Mutating an antibody Fv against a HicB family antitoxin

The target is a type II toxin-antitoxin system HicB family antitoxin from Euryarchaeota.

Target sequence: MEYRIRLKKGRDGYYVAQCLEVPGAISQGRTKAEALRNAKEALQLVLEVLREDARKGEVARVRVNA

Starting Fv, with VH and VL each numbered sequentially: VH: EVQLVQSGAEVKKPGESLKISCKGSGYNFALGIMGWVRQMPGKGLEWMGIIDPDASATRYSPSFQGQVTISADKSISTAYLQWSSLKASDTAMYYCARRKNGDSDKSFWGQGTLVTVSS VL: DIVMTQSPDSLAVSLGERATINCKSSQSLFSSDDNENLLAWYQQKPGQPPKLLIYWASRRGSGVPDRFSGSGSGTDFTLTISSLQAEDVAVYYCQQYLSLIATFGQGTKVEIK

The predicted pose of the binder on its target:
Amino acid sequence: MEYRIRLKKGRDGYYVAQCLEVPGAISQGRTKAEALRNAKEALQLVLEVLREDARKGEVARVRVNA
Amino acid sequence: EVQLVQSGAEVKKPGESLKISCKGSGYNFALGIMGWVRQMPGKGLEWMGIIDPDASATRYSPSFQGQVTISADKSISTAYLQWSSLKASDTAMYYCARRKNGDSDKSFWGQGTLVTVSS
Amino acid sequence: DIVMTQSPDSLAVSLGERATINCKSSQSLFSSDDNENLLAWYQQKPGQPPKLLIYWASRRGSGVPDRFSGSGSGTDFTLTISSLQAEDVAVYYCQQYLSLIATFGQGTKVEIK
Repeated sequence: MEYRIRLKKGRDGYYVAQCLEVPGAISQGRTKAEALRNAKEALQLVLEVLREDARKGEVARVRVNA
Repeated sequence: EVQLVQSGAEVKKPGESLKISCKGSGYNFALGIMGWVRQMPGKGLEWMGIIDPDASATRYSPSFQGQVTISADKSISTAYLQWSSLKASDTAMYYCARRKNGDSDKSFWGQGTLVTVSS
Repeated sequence: DIVMTQSPDSLAVSLGERATINCKSSQSLFSSDDNENLLAWYQQKPGQPPKLLIYWASRRGSGVPDRFSGSGSGTDFTLTISSLQAEDVAVYYCQQYLSLIATFGQGTKVEIK
């Protein structure tokens, strides 16, 4: 599955990378490549936790029109 | 400069609880994945688990799942490792460390916290 | 988990001689995203935390002397100390960092013969 990462250069010269679909997956790096790599790892971690949490309870599906 | 400073050595008895700490400085602590490494006396290094402090998301190595709790308080740039009931087999050196990522030419480790659990 | 196996467990080498440590992973460490093998080597001296020597299988860490070199790819990797110095007496660990939970080899103790 493919996710979108927003990259922004901060005031300290670091790049901040944040997943658009999973905002809790956010990281930074000195370069775009480092920030993306770090954000990918943060995303993997958050998704694993969300999957584990989903197994602990009932899951329902809803459709949302924005 | 990046530093990880750990709480001091502990001498405990089996069955007691314990929470040790690791304070990070010199970087944005909340946005750095980090975790804990155990080294039993005379043995090698083993990652126990990692945490993303901003998301409060944790992942444990299978052998440590359910054995310890990893947490962080990003407002004071501090990570924690805790046991609800220590065993003698928990006697070890414990390091906090930032997760190694691709192109970093440095690694960042705490100085270690020696935990001794004995009757 | 990716299992990392080092050989030998210990190694005695005369000063100025070559020391060679092997590390084998249970699966390939190649990352297509990075176009690199995600394998690191660490040196640990008594009472100290580990120090990074090599990353990406072959790149020296900051301040690491030229006598340390890493090689290999896929599942087979080597750390070489071209001319052993007295300060190189330590335990050496390979580490894969391809997975979120990294794993270390069991360590190789290097001593002066």

All structures and outcomes described here come from prediction, not from measurement.

1. The first mutant combines VH I33F and VL L100G. In the starting design, which is the first parent, VH I33 rests against target E41 and A42, and VL L100 against target E41, Q44 and L45. The pair is predicted to be harmful and is dropped. No reliable binding pose emerges, so crowding by the phenylalanine and loss of the leucine's packing are both only possible causes.

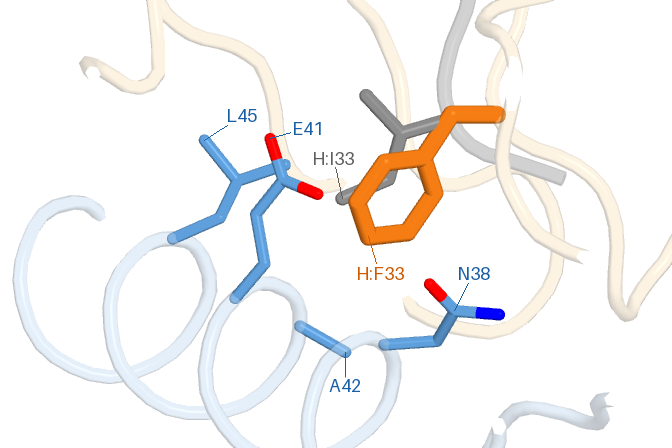
VH I33F, with the old side chain in gray, the new one in orange, and target N38, E41, A42 and L45 in blue. Here and below, any dashes link polar atoms that lie close in one sampled model; some don't hold up in repeat predictions, and the text doesn't count them.

2. VH D54Y replaces an aspartate that only grazes target G24 and I26. The mutant ranks far higher and becomes the parent. The tyrosine packs against both residues, and VH A57 gains contact with target V49. An aromatic ring probably suits this uncharged patch better than a carboxylate, which is costly to remove from water.

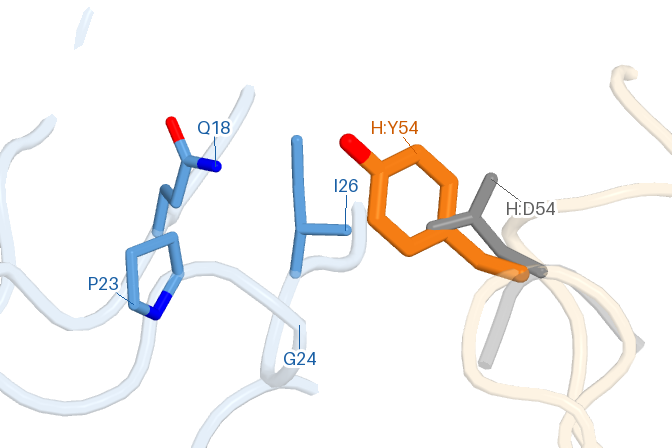
VH D54Y with target Q18, P23, G24 and I26.

3. VH D105E lengthens an acidic side chain that has no consistent contact with the target. The mutation is predicted to be neutral, and the parent stays. Glutamate finds no steady partner either, which likely explains the result.

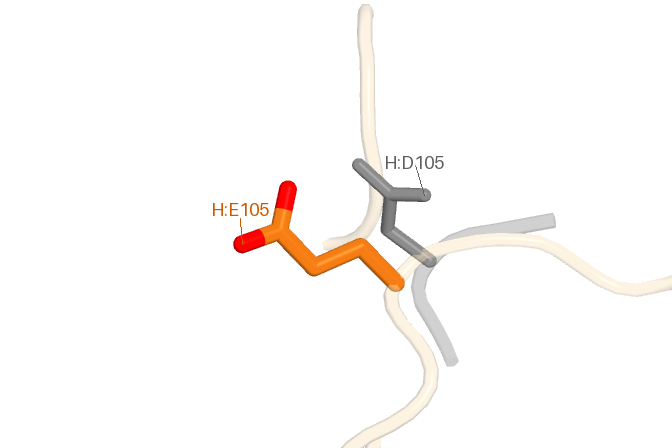
VH D105E, with no target residue near enough to draw.

4. VH D52Q and VH R99K are made together. The aspartate lightly brushes target G24, A42, L45 and V46, while the arginine forms a salt bridge with target E41. The calculation favors this mutant, and it becomes the parent. VH Q52 hydrogen-bonds to the backbone of target G24 and I26, and VH K99 keeps the salt bridge while packing against target E41. Elsewhere, VH I33 reaches target L45, VH A55 meets target G24, and VH N101 bonds to the backbone of target R37, although VL L100 loses target E41. A longer, neutral amide plausibly suits the target backbone better than aspartate does, but the two contributions cannot be separated.

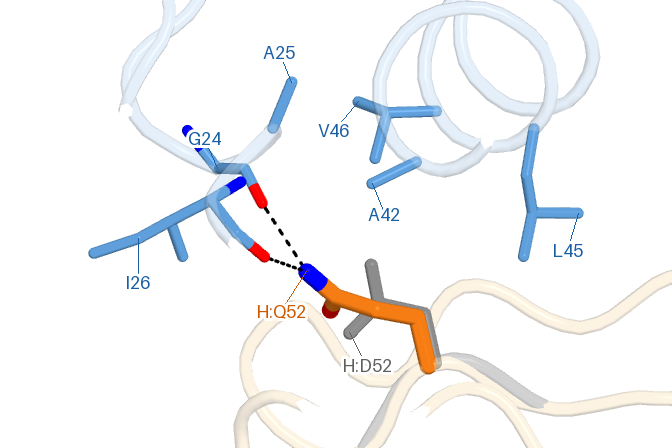
VH D52Q with target G24, A25, I26, A42, L45 and V46.

5. VH D105E is tried in the new parent, where the aspartate still lacks a steady target partner. The ranking is essentially unchanged, and the mutation is not kept. Again the extra methylene appears to bring nothing within reach.

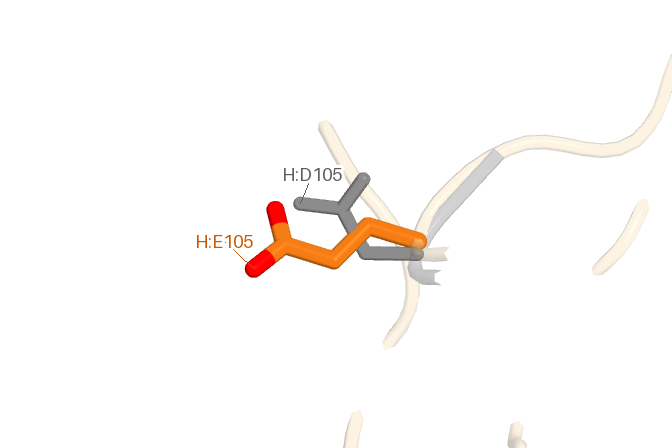
VH D105E, with no target residue close enough to show.

6. VH L31S alters a leucine that lies across target strand residues I26, S27 and Q28 and makes a backbone hydrogen bond to target S27. The change is predicted to be strongly deleterious and is discarded. The mutant cannot be placed on the target with confidence. Serine retains the backbone groups needed for the hydrogen bond, so the likely loss is the leucine's nonpolar packing.

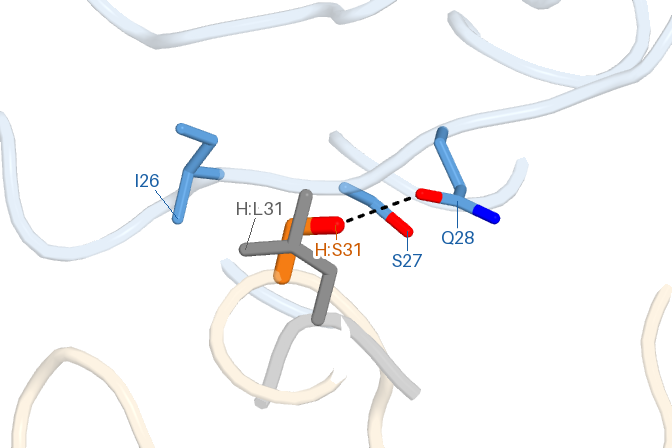
VH L31S with target I26, S27 and Q28.

7. VH Q52Y is paired with the reversion VH K99R. The glutamine bonds to the backbone of target G24 and I26, and the lysine packs and pairs with target E41. This mutant ranks far lower, so the parent stands. Tyrosine keeps the backbone bonds and adds packing against target A42 and V46, while arginine keeps the salt bridge. VH D103 also packs against target R37, but VH I33 loses target A42, VH A55 loses target G24, and VH N101 loses its bond to the target R37 backbone. The bulkier side chains may displace their neighbors, though neither can be blamed alone.

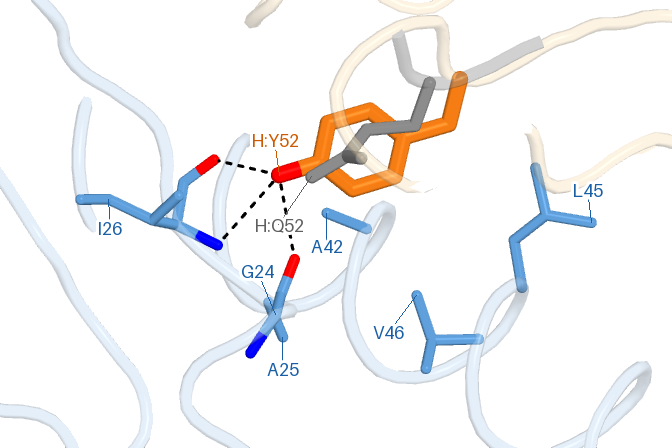
VH Q52Y with target G24, A25, I26, A42, L45 and V46.

8. VL L38Y replaces a leucine that makes no lasting target contact. It is predicted to be harmless but offers no gain, and is not adopted. The tyrosine just reaches target R37. VH D103 gains packing against target E34, while VH N101 loses contacts with target E41 and the R37 backbone, changes that may offset one another.

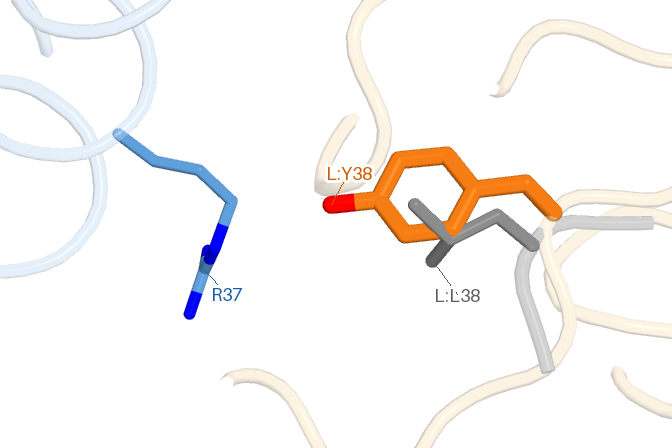
VL L38Y with target R37.

9. This mutant carries VH K100I, VH K106G, VL N35D and VL L38Y. VH K100 skims target E41, and the other three residues have no steady contact. The combination is predicted to be beneficial, and all four pass into the new parent. Direct contacts remain marginal, VH I100 with target E41 and VL Y38 with target R37. However, VH N101 gains packing and a backbone hydrogen bond with target R37, and VH D103 trades its salt bridge to that arginine for a hydrogen bond to target N38. The benefit may be indirect, through a resettled CDR-H3 or less positive charge near target R37 and K40. No single mutation can be credited.

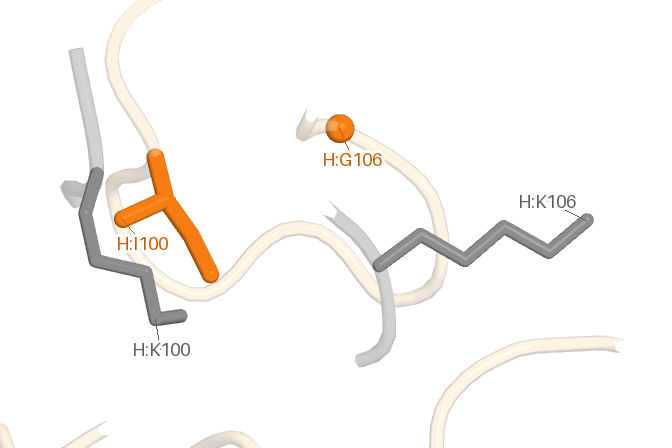
VH K100I and VH K106G, with no target residue near enough to draw.

10. VH D105E is made again, now that the aspartate forms a salt bridge with target R30. The mutant ranks about level with the parent, which is retained. Glutamate instead packs against target Y14 and hydrogen-bonds to it, apparently an even exchange.

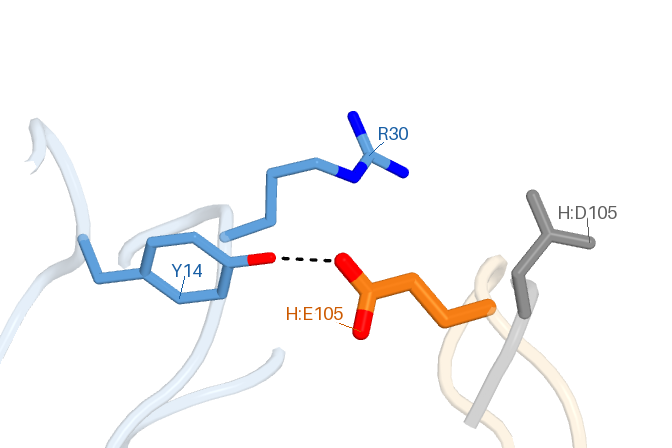
VH D105E with target Y14 and R30.

11. VH I33F is combined with VH T58L. The isoleucine sits against target E41, A42 and L45, whereas the threonine hardly meets target L45 and V49. The pair is strongly disfavored by the calculation and is dropped. Both new residues keep the old contacts, which therefore do not explain the result. A phenyl ring may fit poorly against the target helix, but its effect is not isolated.

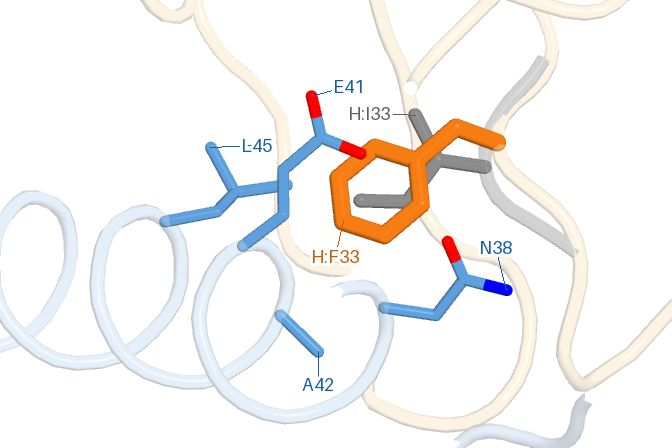
VH I33F with target N38, E41, A42 and L45.

12. VL S31D puts a charge on a position with no regular target contact. The prediction is neutral, and the serine stays. The aspartate only approaches target K40. VH S104 gains hydrogen bonding to target E34 while VL D34 loses its salt bridge with target R37, so gain and loss may cancel.

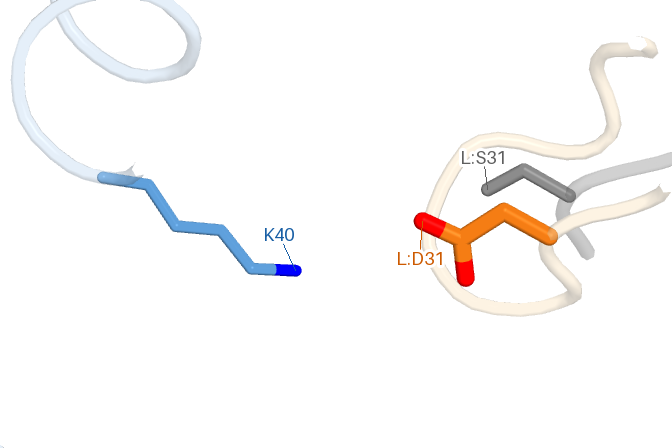
VL S31D with target K40.

13. VH I33Y, VH T58L, VH S104E and VL D33Y are introduced together. In the parent, VH I33 packs against target E41, A42 and L45, and VH T58 grazes target L45 and V49. VH S104 hydrogen-bonds to target R30, and VL D33 pairs with target K40. The set is predicted to be very harmful and is not carried forward. There is no dependable pose to inspect. Extra bulk at VH 33 and removal of the charge facing target K40 are both plausible causes.

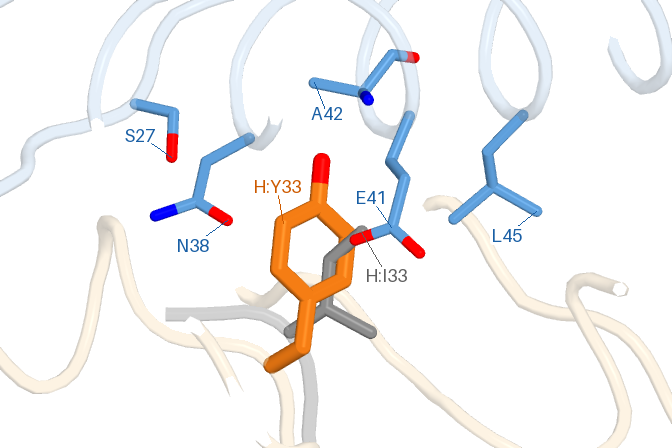
VH I33Y with target S27, N38, E41, A42 and L45.

14. VH L31F accompanies VH I51D. The leucine covers target I26, S27 and Q28, and the isoleucine has only glancing contact with target L45. The mutant ranks lower, leaving the parent in place. Phenylalanine covers the same strand but loses the backbone hydrogen bond to target S27, while VH D51 stays marginal. VH A57 gains target V49, and VH N101 loses its backbone bond to target R37. The ring may shift the backbone out of position, or the new charge may unsettle CDR-H2.

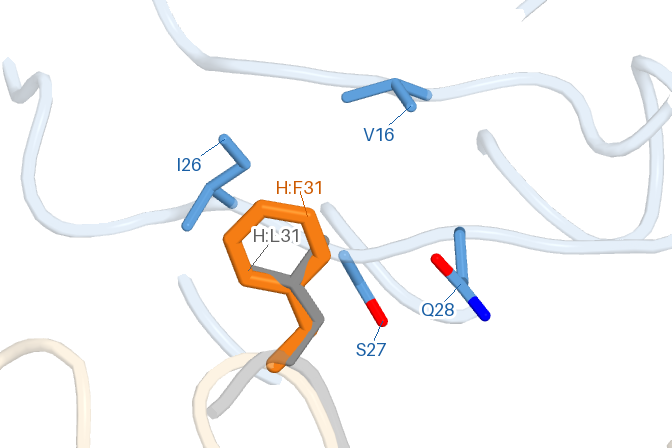
VH L31F with target V16, I26, S27 and Q28.

15. VH I33F is next paired with VL D34N. The isoleucine contacts target E41, A42 and L45, and the aspartate forms a salt bridge with target R37. The calculation strongly disfavors the mutant, and neither mutation is kept. VH F33 and VH I50 both lose target L45. VL N34 touches target R37 without a charge pair, and VH N101 loses its hydrogen bonds to that arginine. Disturbed helix packing and the missing charge could both contribute.

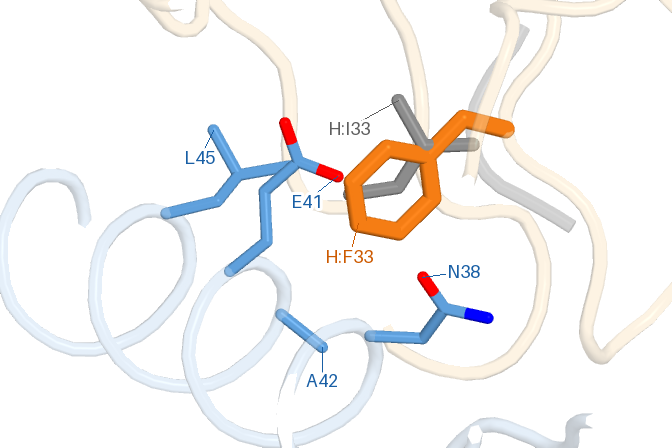
VH I33F beside target N38, E41, A42 and L45.

16. VH S104D and VL D34E change a serine that hydrogen-bonds to target R30 and an aspartate that pairs with target R37. Together they are predicted to be neutral, so the parent remains. VH D104 forms a salt bridge with target R30, and VL E34 keeps the bridge to target R37 with added packing, but VH D103 loses its bond to target N38. Such charge pairs compete with water and may add little.

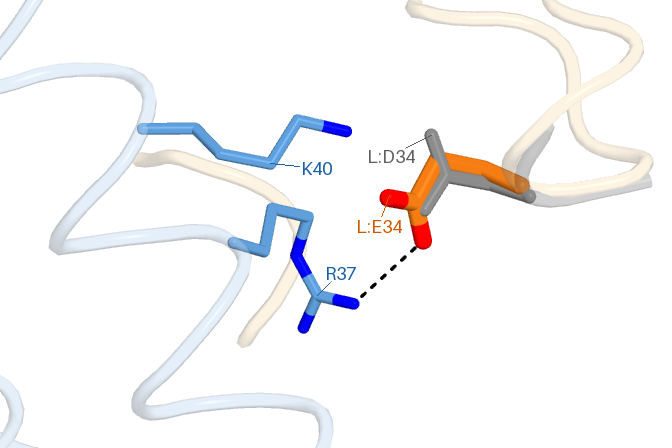
VL D34E with target R37 and K40.

The best design overall is mutant 9, which ranks far higher than the start and has a confidently predicted interface. It carries VH D52Q, D54Y, R99K, K100I and K106G, together with VL N35D and L38Y.

Final sequence: VH: EVQLVQSGAEVKKPGESLKISCKGSGYNFALGIMGWVRQMPGKGLEWMGIIQPYASATRYSPSFQGQVTISADKSISTAYLQWSSLKASDTAMYYCARKINGDSDGSFWGQGTLVTVSS VL: DIVMTQSPDSLAVSLGERATINCKSSQSLFSSDDDENYLAWYQQKPGQPPKLLIYWASRRGSGVPDRFSGSGSGTDFTLTISSLQAEDVAVYYCQQYLSLIATFGQGTKVEIK

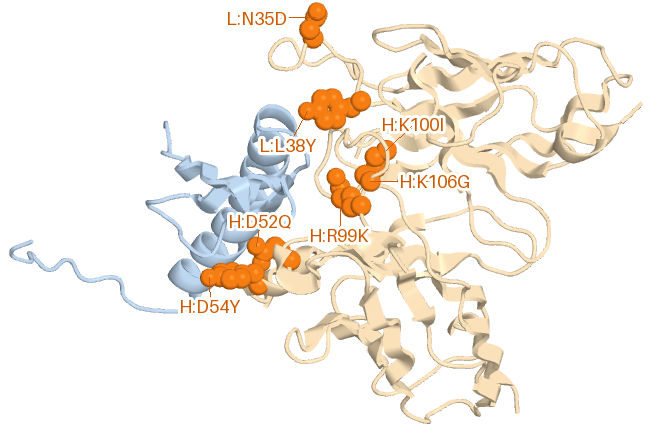
The final complex, with the target in pale blue, the Fv in pale orange, and side chains that differ from the start as orange spheres.

Against this target, the predictions favor nonpolar packing and backbone hydrogen bonds along target G24 to Q28. The clearest evidence comes from single mutations, which support leucine over serine at VH 31 and tyrosine over aspartate at VH 54. Glutamine at VH 52 bonds to the same stretch and is favored jointly with lysine at VH 99, which pairs with target E41. On the target helix, the patch around A42, L45 and V46 is met by aliphatic side chains: VH I33, I50 and A57, and VL L100.

Around this core, the favored design offers complementary polar groups. VL D33 and D34 face target K40 and R37, VH R59 faces target E48, and VH N101 bonds to target R37 and N38. VH 104 and 105, near target R30, accept the acidic replacements tried without predicted gain.

The calculation disfavors shrinking VH L31 to serine, combining VH F31 with D51, and combining VH Y52 with R99. It also disfavors every mutant with an aromatic residue at VH 33. Each of those carries other mutations, but the recurring pattern argues for keeping isoleucine there.